# Designing a nanobody against a Geobacteraceae outer membrane lipoprotein-sorting protein

Target sequence: MRHLKTIVRTALAAGLLTAMLSSVCQAEEAASGQLNRIVAAVFAAYGGEQEVAKVRSVVAKGSIVDFMKDKQGAYARYYARPQKLRIEIMPDQGGEVRVLDGMRGWQGSTEALREARPVTIQSMHYQYGYLDLPMGLADRSYGVSYQGRKEYQGKPYDLLHVEVKGAPQLRVFIDPETHLIARVAADFNMGMGSSELSTVYEDFRRVGKVLFPHRLVNYAGNMKLSVISLSELQVNSDIPKEMFAPGMGTYQ

Starting nanobody (VHH): QVQLQESGGGLVQAGGSLRLSCAASGITLTFTDLAWYRQTPGKQRERIAIIEIDGSIYYVDSVKGRFTISRDDAKNTMYLQMNSLIPEDTAVYYCNLKFHGPYRDTNFWGRGTQVTVSS

Predicted starting complex, target first:
Amino acid sequence: MRHLKTIVRTALAAGLLTAMLSSVCQAEEAASGQLNRIVAAVFAAYGGEQEVAKVRSVVAKGSIVDFMKDKQGAYARYYARPQKLRIEIMPDQGGEVRVLDGMRGWQGSTEALREARPVTIQSMHYQYGYLDLPMGLADRSYGVSYQGRKEYQGKPYDLLHVEVKGAPQLRVFIDPETHLIARVAADFNMGMGSSELSTVYEDFRRVGKVLFPHRLVNYAGNMKLSVISLSELQVNSDIPKEMFAPGMGTYQ
Amino acid sequence: QVQLQESGGGLVQAGGSLRLSCAASGITLTFTDLAWYRQTPGKQRERIAIIEIDGSIYYVDSVKGRFTISRDDAKNTMYLQMNSLIPEDTAVYYCNLKFHGPYRDTNFWGRGTQVTVSS
């Protein structure tokens, strides 16, 4: 906010400008206060800020239903802070593997990984957020702003804009009753236009002292893409660093 | 479900032109690479033109300057304009749509359309 103490040209103009600047400052402080209350409620719901901040890695396993191919498969996610992700979907021929390490990513099969294209890397950063959002809020690694109470499908949410490195801006929908992340959406700009990817977060279960979503429903626009159902989740287990590299084949 | 339908193939004299169409249903063209492939008997299917998800367009040298790939998102259709056709262009032409999903890429293929270029 600029100081305009030296800009006094007319009493009416100066008064209007001063009133506008004061109103913007008050709105900024009110929005920051609301953001802080919402984020504090999120931390409390997830298990407390200190416990959330202790999460460094997650190994999660379960199944995926792919509605585009009408197939079901085994799903594994290896997540480590900062910005390390590995996703495996089996038992396709050779499997489907995606690996993220910072701003670099790879995709392919268990037999052959190739460098991922930029749009796939953005998508992996979006997926990194499936688990990382509470942790990134806790360590303040994200840019966050409150956008007010917004309705989605007839239900009100507290809407946050969250800046996650490598992803498009996230629209994070916080359930005002549970204080959990219910939905995340992002607009991916493809040069030819943009399209929305979104994820509904469900089936929260406590693992140790922290809640984690165990069901993730993914959409492109209104088209349901997949449902991920997690059955096993381990927090802070050691993950070999090779899991987050293009590697030479067999992975743990 | 996702279906791709090619049309516009047929018999044409050398030097002539054809326009192939590929209509998609069950999916929009967002998040996709769109490509045309062709195959002659006894050879592997060759990608000859692609529009990548970011709008970048590439051609193999044998068709560059003669073929033009395009898309119309409102009609959910991609096209291949083929000009200055030569007998070596005789092949089955396939449209391909690669969807870049958040957890995997998924390829969809049309059934193919025959193009025959007579001398």

The site on the target combined a stretch of helix (Val119 to Gln127), several strands and nearby loops. It offered hydrophobic side chains, including Met68, Phe188, Met190, Leu197 and Leu225, alongside charged ones such as Asp66, Lys69, Glu96, Arg98 and Arg117. The starting nanobody met it with all three CDR loops, chiefly CDR3.

Residues are numbered sequentially along each chain, not by an antibody scheme. All structures and binding effects described here were computed, not measured. Each trial mutated the nanobody and was compared with the reference, meaning the best design so far.

## Trial 1: His100Asp

With His100Asp, predicted binding was reduced. His100, in CDR3, had formed a hydrogen bond to the target's Arg117. Aspartate might seem a natural partner for arginine, but the mutant could not be placed reliably on the target. The nanobody's Asp33 and Glu52 already paired with Arg117, so a third acid may have added little while sacrificing the histidine ring.

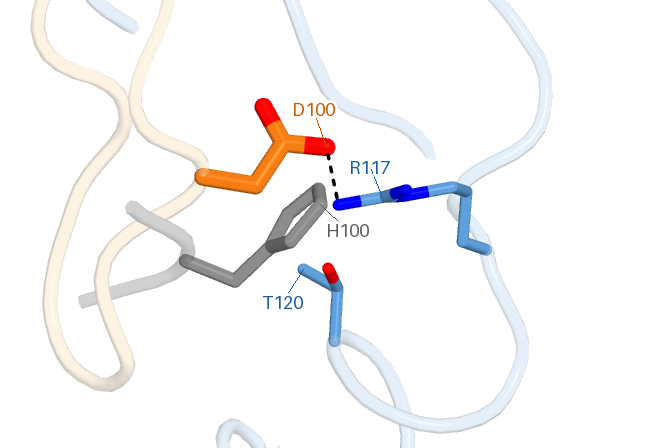
His100Asp near the target's Arg117 and Thr120, with the old side chain in gray, the new one in orange and target residues in blue. The close-ups each come from a single predicted structure, whose polar contacts are dashed; the discussion ignores those that don't recur across predictions.

## Trial 2: Pro102His + Tyr103His

Pro102His + Tyr103His was predicted to weaken binding. In CDR3, Pro102 had rested against the target's Gln127 and Leu225, with backbone hydrogen bonds to Arg98 and Gln127. Tyr103 had contacted the target's Ile64, Ile89, Leu225 and Ser226 and hydrogen-bonded to Asp66. No dependable complex emerged. Losing proline's rigidity or placing polar rings among hydrophobic residues could have been responsible.

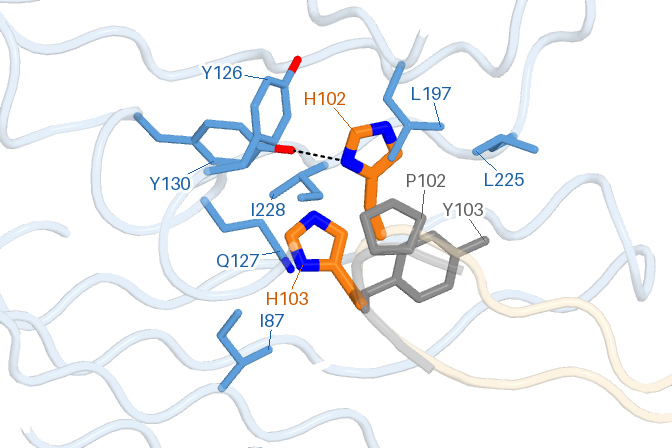
Pro102His + Tyr103His among target residues including Tyr126, Gln127, Leu225 and Ile228.

## Trial 3: Asp33Tyr + Lys98Tyr

Predicted affinity fell with Asp33Tyr + Lys98Tyr. Asp33 in CDR1 had made a salt bridge to the target's Arg117, whereas Lys98 in CDR3 had sat near the like-charged target residue Arg114. The mutant's position was uncertain. Any relief of repulsion was perhaps outweighed by the lost salt bridge or the bulk of two rings.

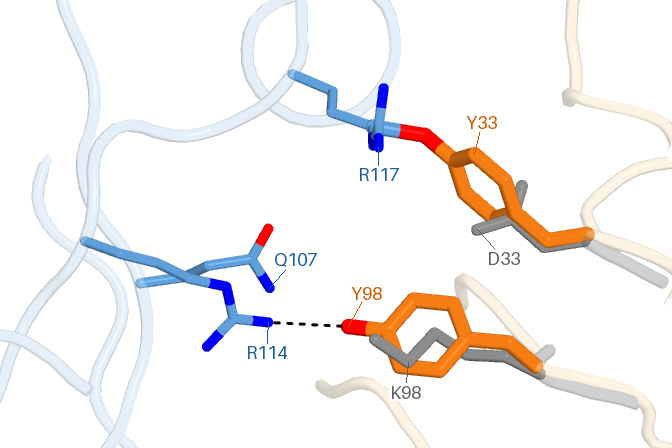
Asp33Tyr + Lys98Tyr beside the target's Gln107, Arg114 and Arg117.

## Trial 4: Gly101Gln + Asn107Tyr

The CDR3 pair Gly101Gln + Asn107Tyr was computed to be unfavorable, with no clear binding arrangement. Both original residues had used backbone hydrogen bonds, Gly101 to the target's Arg98 and Asn107 to its Lys69. Such bonds depend on loop shape, which a side chain in place of glycine may have disturbed, although the tyrosine could also have contributed.

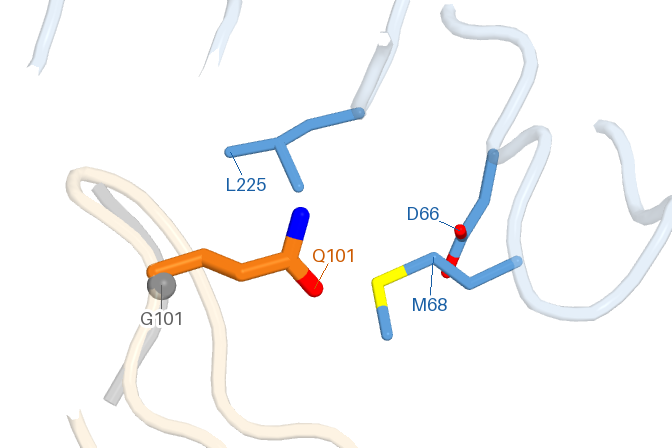
Gly101Gln with the target's Asp66, Met68 and Leu225.

## Trial 5: Ile53Pro + Lys98His

Ile53Pro + Lys98His left predicted binding essentially unchanged. In CDR2, Ile53 had touched the target's Val119 and Met190, and proline kept only Met190. His98 made no persistent contact, removing the repulsion with the target's Arg114. Elsewhere, the nanobody's Thr30 gained contact with Met190, but its Asn107 lost the bond to Lys69. Small gains and losses may have canceled, and the pair was not kept.

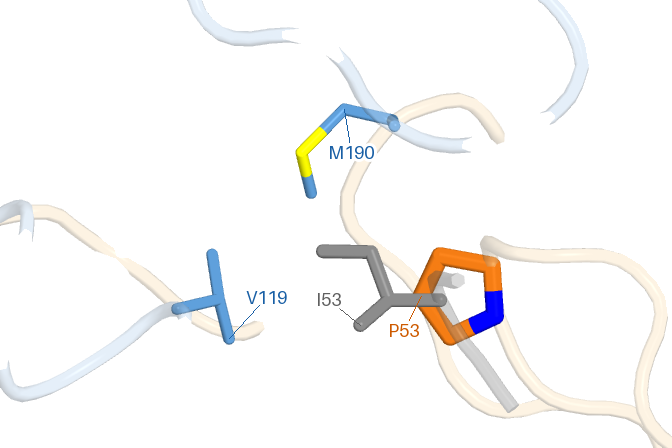
Ile53Pro next to the target's Val119 and Met190.

## Trial 6: Phe108Leu

Phe108Leu was computed to be roughly neutral. Phe108, late in CDR3, had lain against the target's Met68 and Lys69, while leucine only grazed Met68. The nanobody's Val2 and Thr106 picked up contact with that methionine, possibly compensating for the ring. The starting design remained the reference.

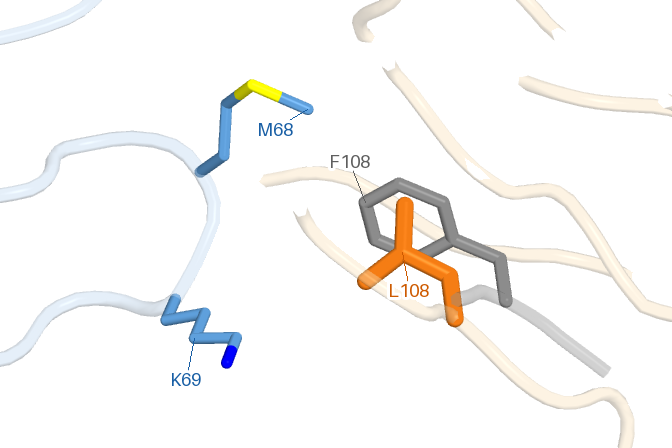
Phe108Leu beside the target's Met68 and Lys69.

## Trial 7: Ile53Val + Gly101Leu

Ile53Val + Gly101Leu was expected to hurt binding, and the model could not settle on a complex. Valine trimmed one carbon from the side chain facing the target's Val119 and Met190, while leucine added bulk where the backbone had bonded to its Arg98. Position 53 had already accepted proline, so losing Gly101 seemed the likelier cause, though it was never tested alone.

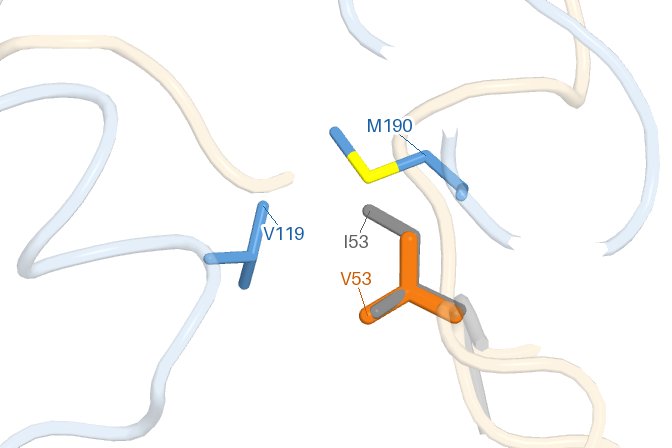
Ile53Val facing the target's Val119 and Met190.

## Trial 8: Tyr103Thr

Predicted affinity rose with Tyr103Thr, which became the new reference. Tyrosine's packing and its hydrogen bond to the target's Asp66 gave way to light contacts with target residues including Ile64, Ile89, Arg98 and Ile228. The nanobody's Glu52 also lost its salt bridge to Arg117. These contacts did not explain the gain; perhaps the smaller residue let CDR3 sit with less strain.

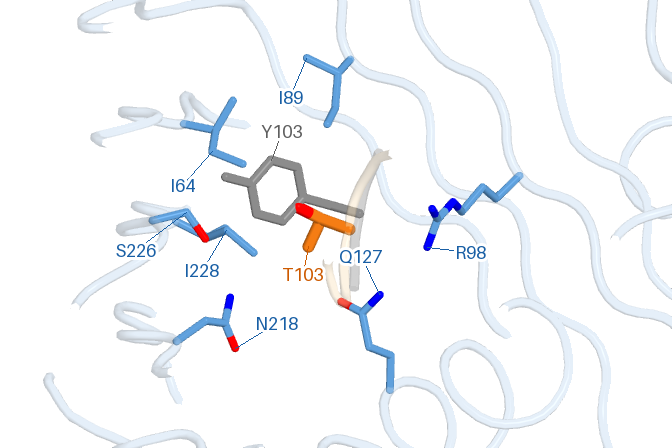
Tyr103Thr amid target residues including Ile64, Ile89, Arg98 and Ile228.

## Trial 9: Phe99Pro

Phe99Pro was predicted to weaken binding sharply. The CDR3 phenylalanine had nestled against the target's Met68, Met223 and Leu225, a nonpolar patch well suited to an aromatic ring. With proline, no credible complex was found. It probably covered too little of the patch and may also have distorted the loop.

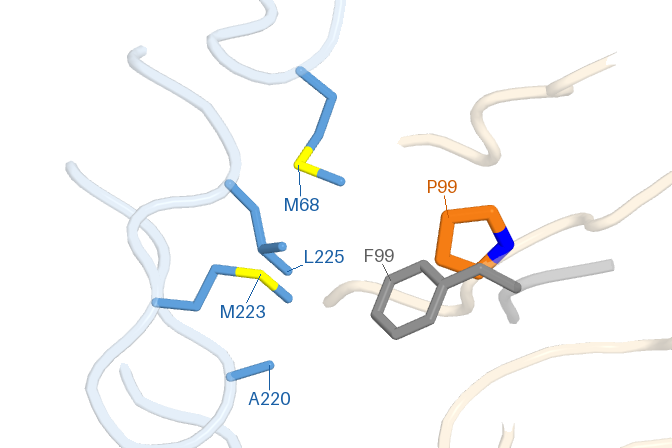
Phe99Pro near the target's Met68, Ala220, Met223 and Leu225.

## Trial 10: Gly55Ala + Arg104Thr

With Gly55Ala + Arg104Thr, predicted binding improved, and both were carried forward. In CDR2, alanine pressed against the target's Met192, which glycine had only brushed. In CDR3, Arg104 had formed a salt bridge to the target's Asp66 and lain against Ile89 and Glu96. Threonine kept the Glu96 contact and hydrogen-bonded to both Asp66 and Lys69.

The nanobody's Asp105 and Thr106 also gained hydrogen bonds to Lys69. A short, neutral side chain plausibly suited this mixed-charge surface, since a hydroxyl can partner either an acid or a base.

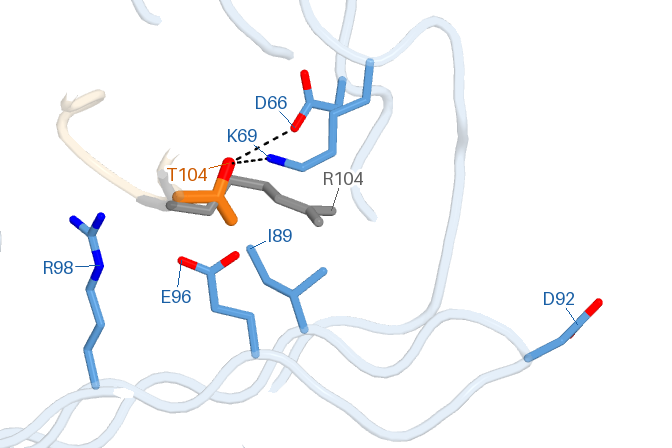
Arg104Thr among target residues including Asp66, Lys69, Ile89 and Glu96.

## Trial 11: Phe99Val + His100Glu

Predicted affinity fell steeply with Phe99Val + His100Glu. In the reference, Phe99 had contacted the target's Met68 and Leu225, and His100 its Val119. The mutant had no well-defined placement. Each mutation echoed an earlier setback, removing the ring at 99 or putting an acid at 100, but their shares could not be separated.

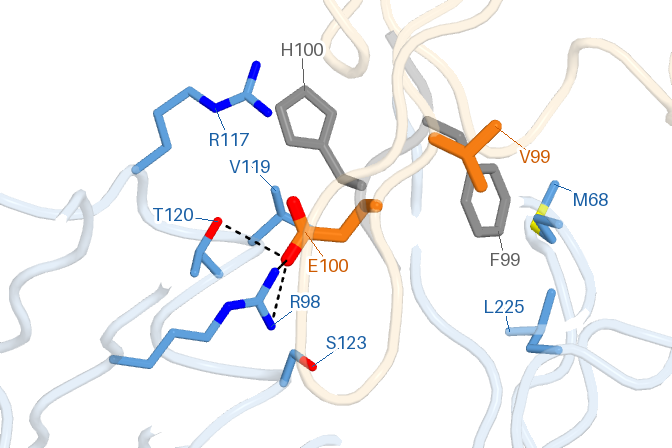
Phe99Val + His100Glu with target residues including Met68, Arg117, Val119 and Leu225.

## Trial 12: Thr30Asp + Ile53Val

Thr30Asp + Ile53Val was computed to be favorable and became the reference. In CDR1, Thr30 had leaned on the target's Ser194, whereas aspartate contacted and hydrogen-bonded to Ser195. The neighboring Phe31 gained contact with the target's Glu196. Val53 retained both of isoleucine's partners, Val119 and Met190. The new hydrogen bond offered a plausible explanation, but neither mutation was isolated.

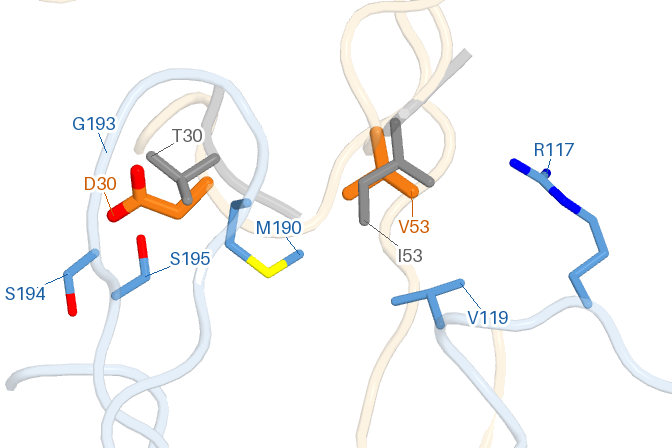
Thr30Asp + Ile53Val near target residues including Val119, Met190, Ser194 and Ser195.

## Trial 13: Ala55Gly

Reverting with Ala55Gly made little difference to predicted binding. Alanine's packing against the target's Met192 dwindled to glancing contacts with Met190 and Met192. The methyl group thus appeared dispensable, suggesting that Arg104Thr had supplied most of the gain in trial 10. The reference kept Ala55.

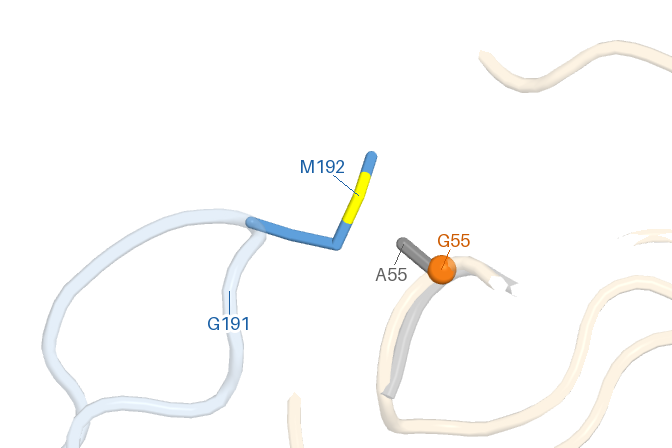
Ala55Gly beside the target's Gly191 and Met192.

## Trial 14: Phe31Tyr + Asp54Lys

Predicted binding was greatly reduced by Phe31Tyr + Asp54Lys. Phe31 in CDR1 had occupied a largely hydrophobic patch including the target's Phe188, Met190, Leu197 and Ala220. Tyrosine hydrogen-bonded to the target backbone at Ser195, Glu196 and Leu197, but no longer packed against Phe188 or Glu196.

In CDR2, both Asp54 and Lys54 merely skimmed the target around Gly191. The framework residue Arg71 lost contact with the target's Met192. The new bonds may not have repaid the cost of burying a hydroxyl, although the charge reversal could also have mattered.

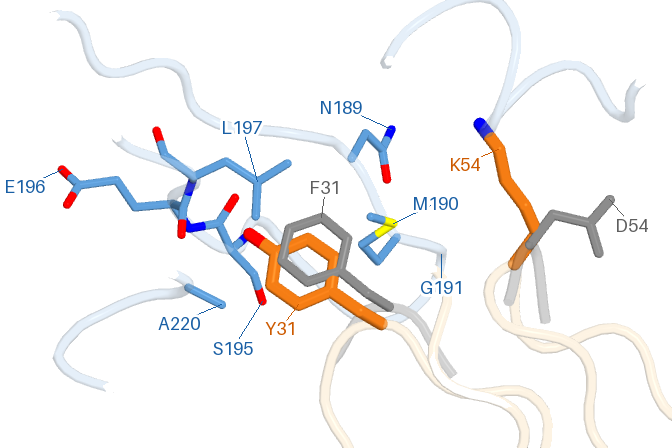
Phe31Tyr + Asp54Lys with target residues including Met190, Gly191, Ser195 and Leu197.

## The final design

The best design came from trial 12 and carried Thr30Asp + Ile53Val + Gly55Ala + Tyr103Thr + Arg104Thr. Its predicted binding was greatly improved over the start, and its interface was modelled with confidence.

Final nanobody: QVQLQESGGGLVQAGGSLRLSCAASGITLDFTDLAWYRQTPGKQRERIAIIEVDASIYYVDSVKGRFTISRDDAKNTMYLQMNSLIPEDTAVYYCNLKFHGPTTDTNFWGRGTQVTVSS

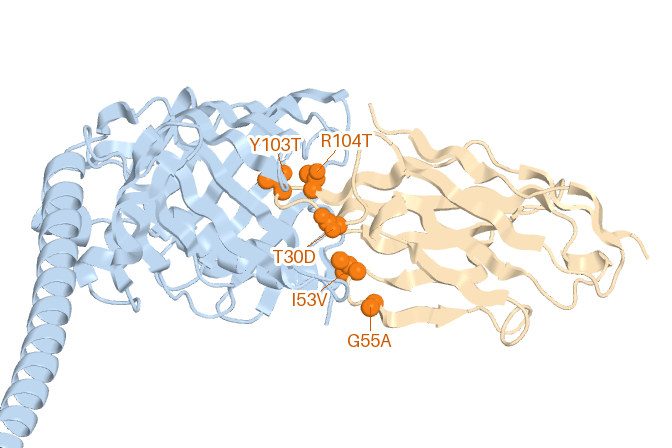
The final complex, with the target in pale blue, the nanobody in pale orange and side chains differing from the start as orange spheres.

## What this target wants from a binder

The predictions favored two aromatic anchors on the nanobody: Phe31 against the target's Phe188, Met190 and Leu197, and Phe99 against its Met68, Met223 and Leu225. They also favored keeping His100, Gly101 and Pro102, the last two bonding through their backbones to the target's Arg98.

Small, neutral threonines were preferred at nanobody positions 103 and 104, the latter linking the target's Asp66 and Lys69. Acids fitted at 33 and 52 (facing the target's Arg117), at 105 (facing Arg98) and probably at 30 (facing Ser195). Positions 53, 55 and 108 tolerated smaller side chains.

The predictions argued against removing the ring at 99 or placing an acid at 100. On evidence from paired mutations only, they also discouraged bulk at 101, replacing Asp33 or Pro102, and combining tyrosine at 31 with lysine at 54.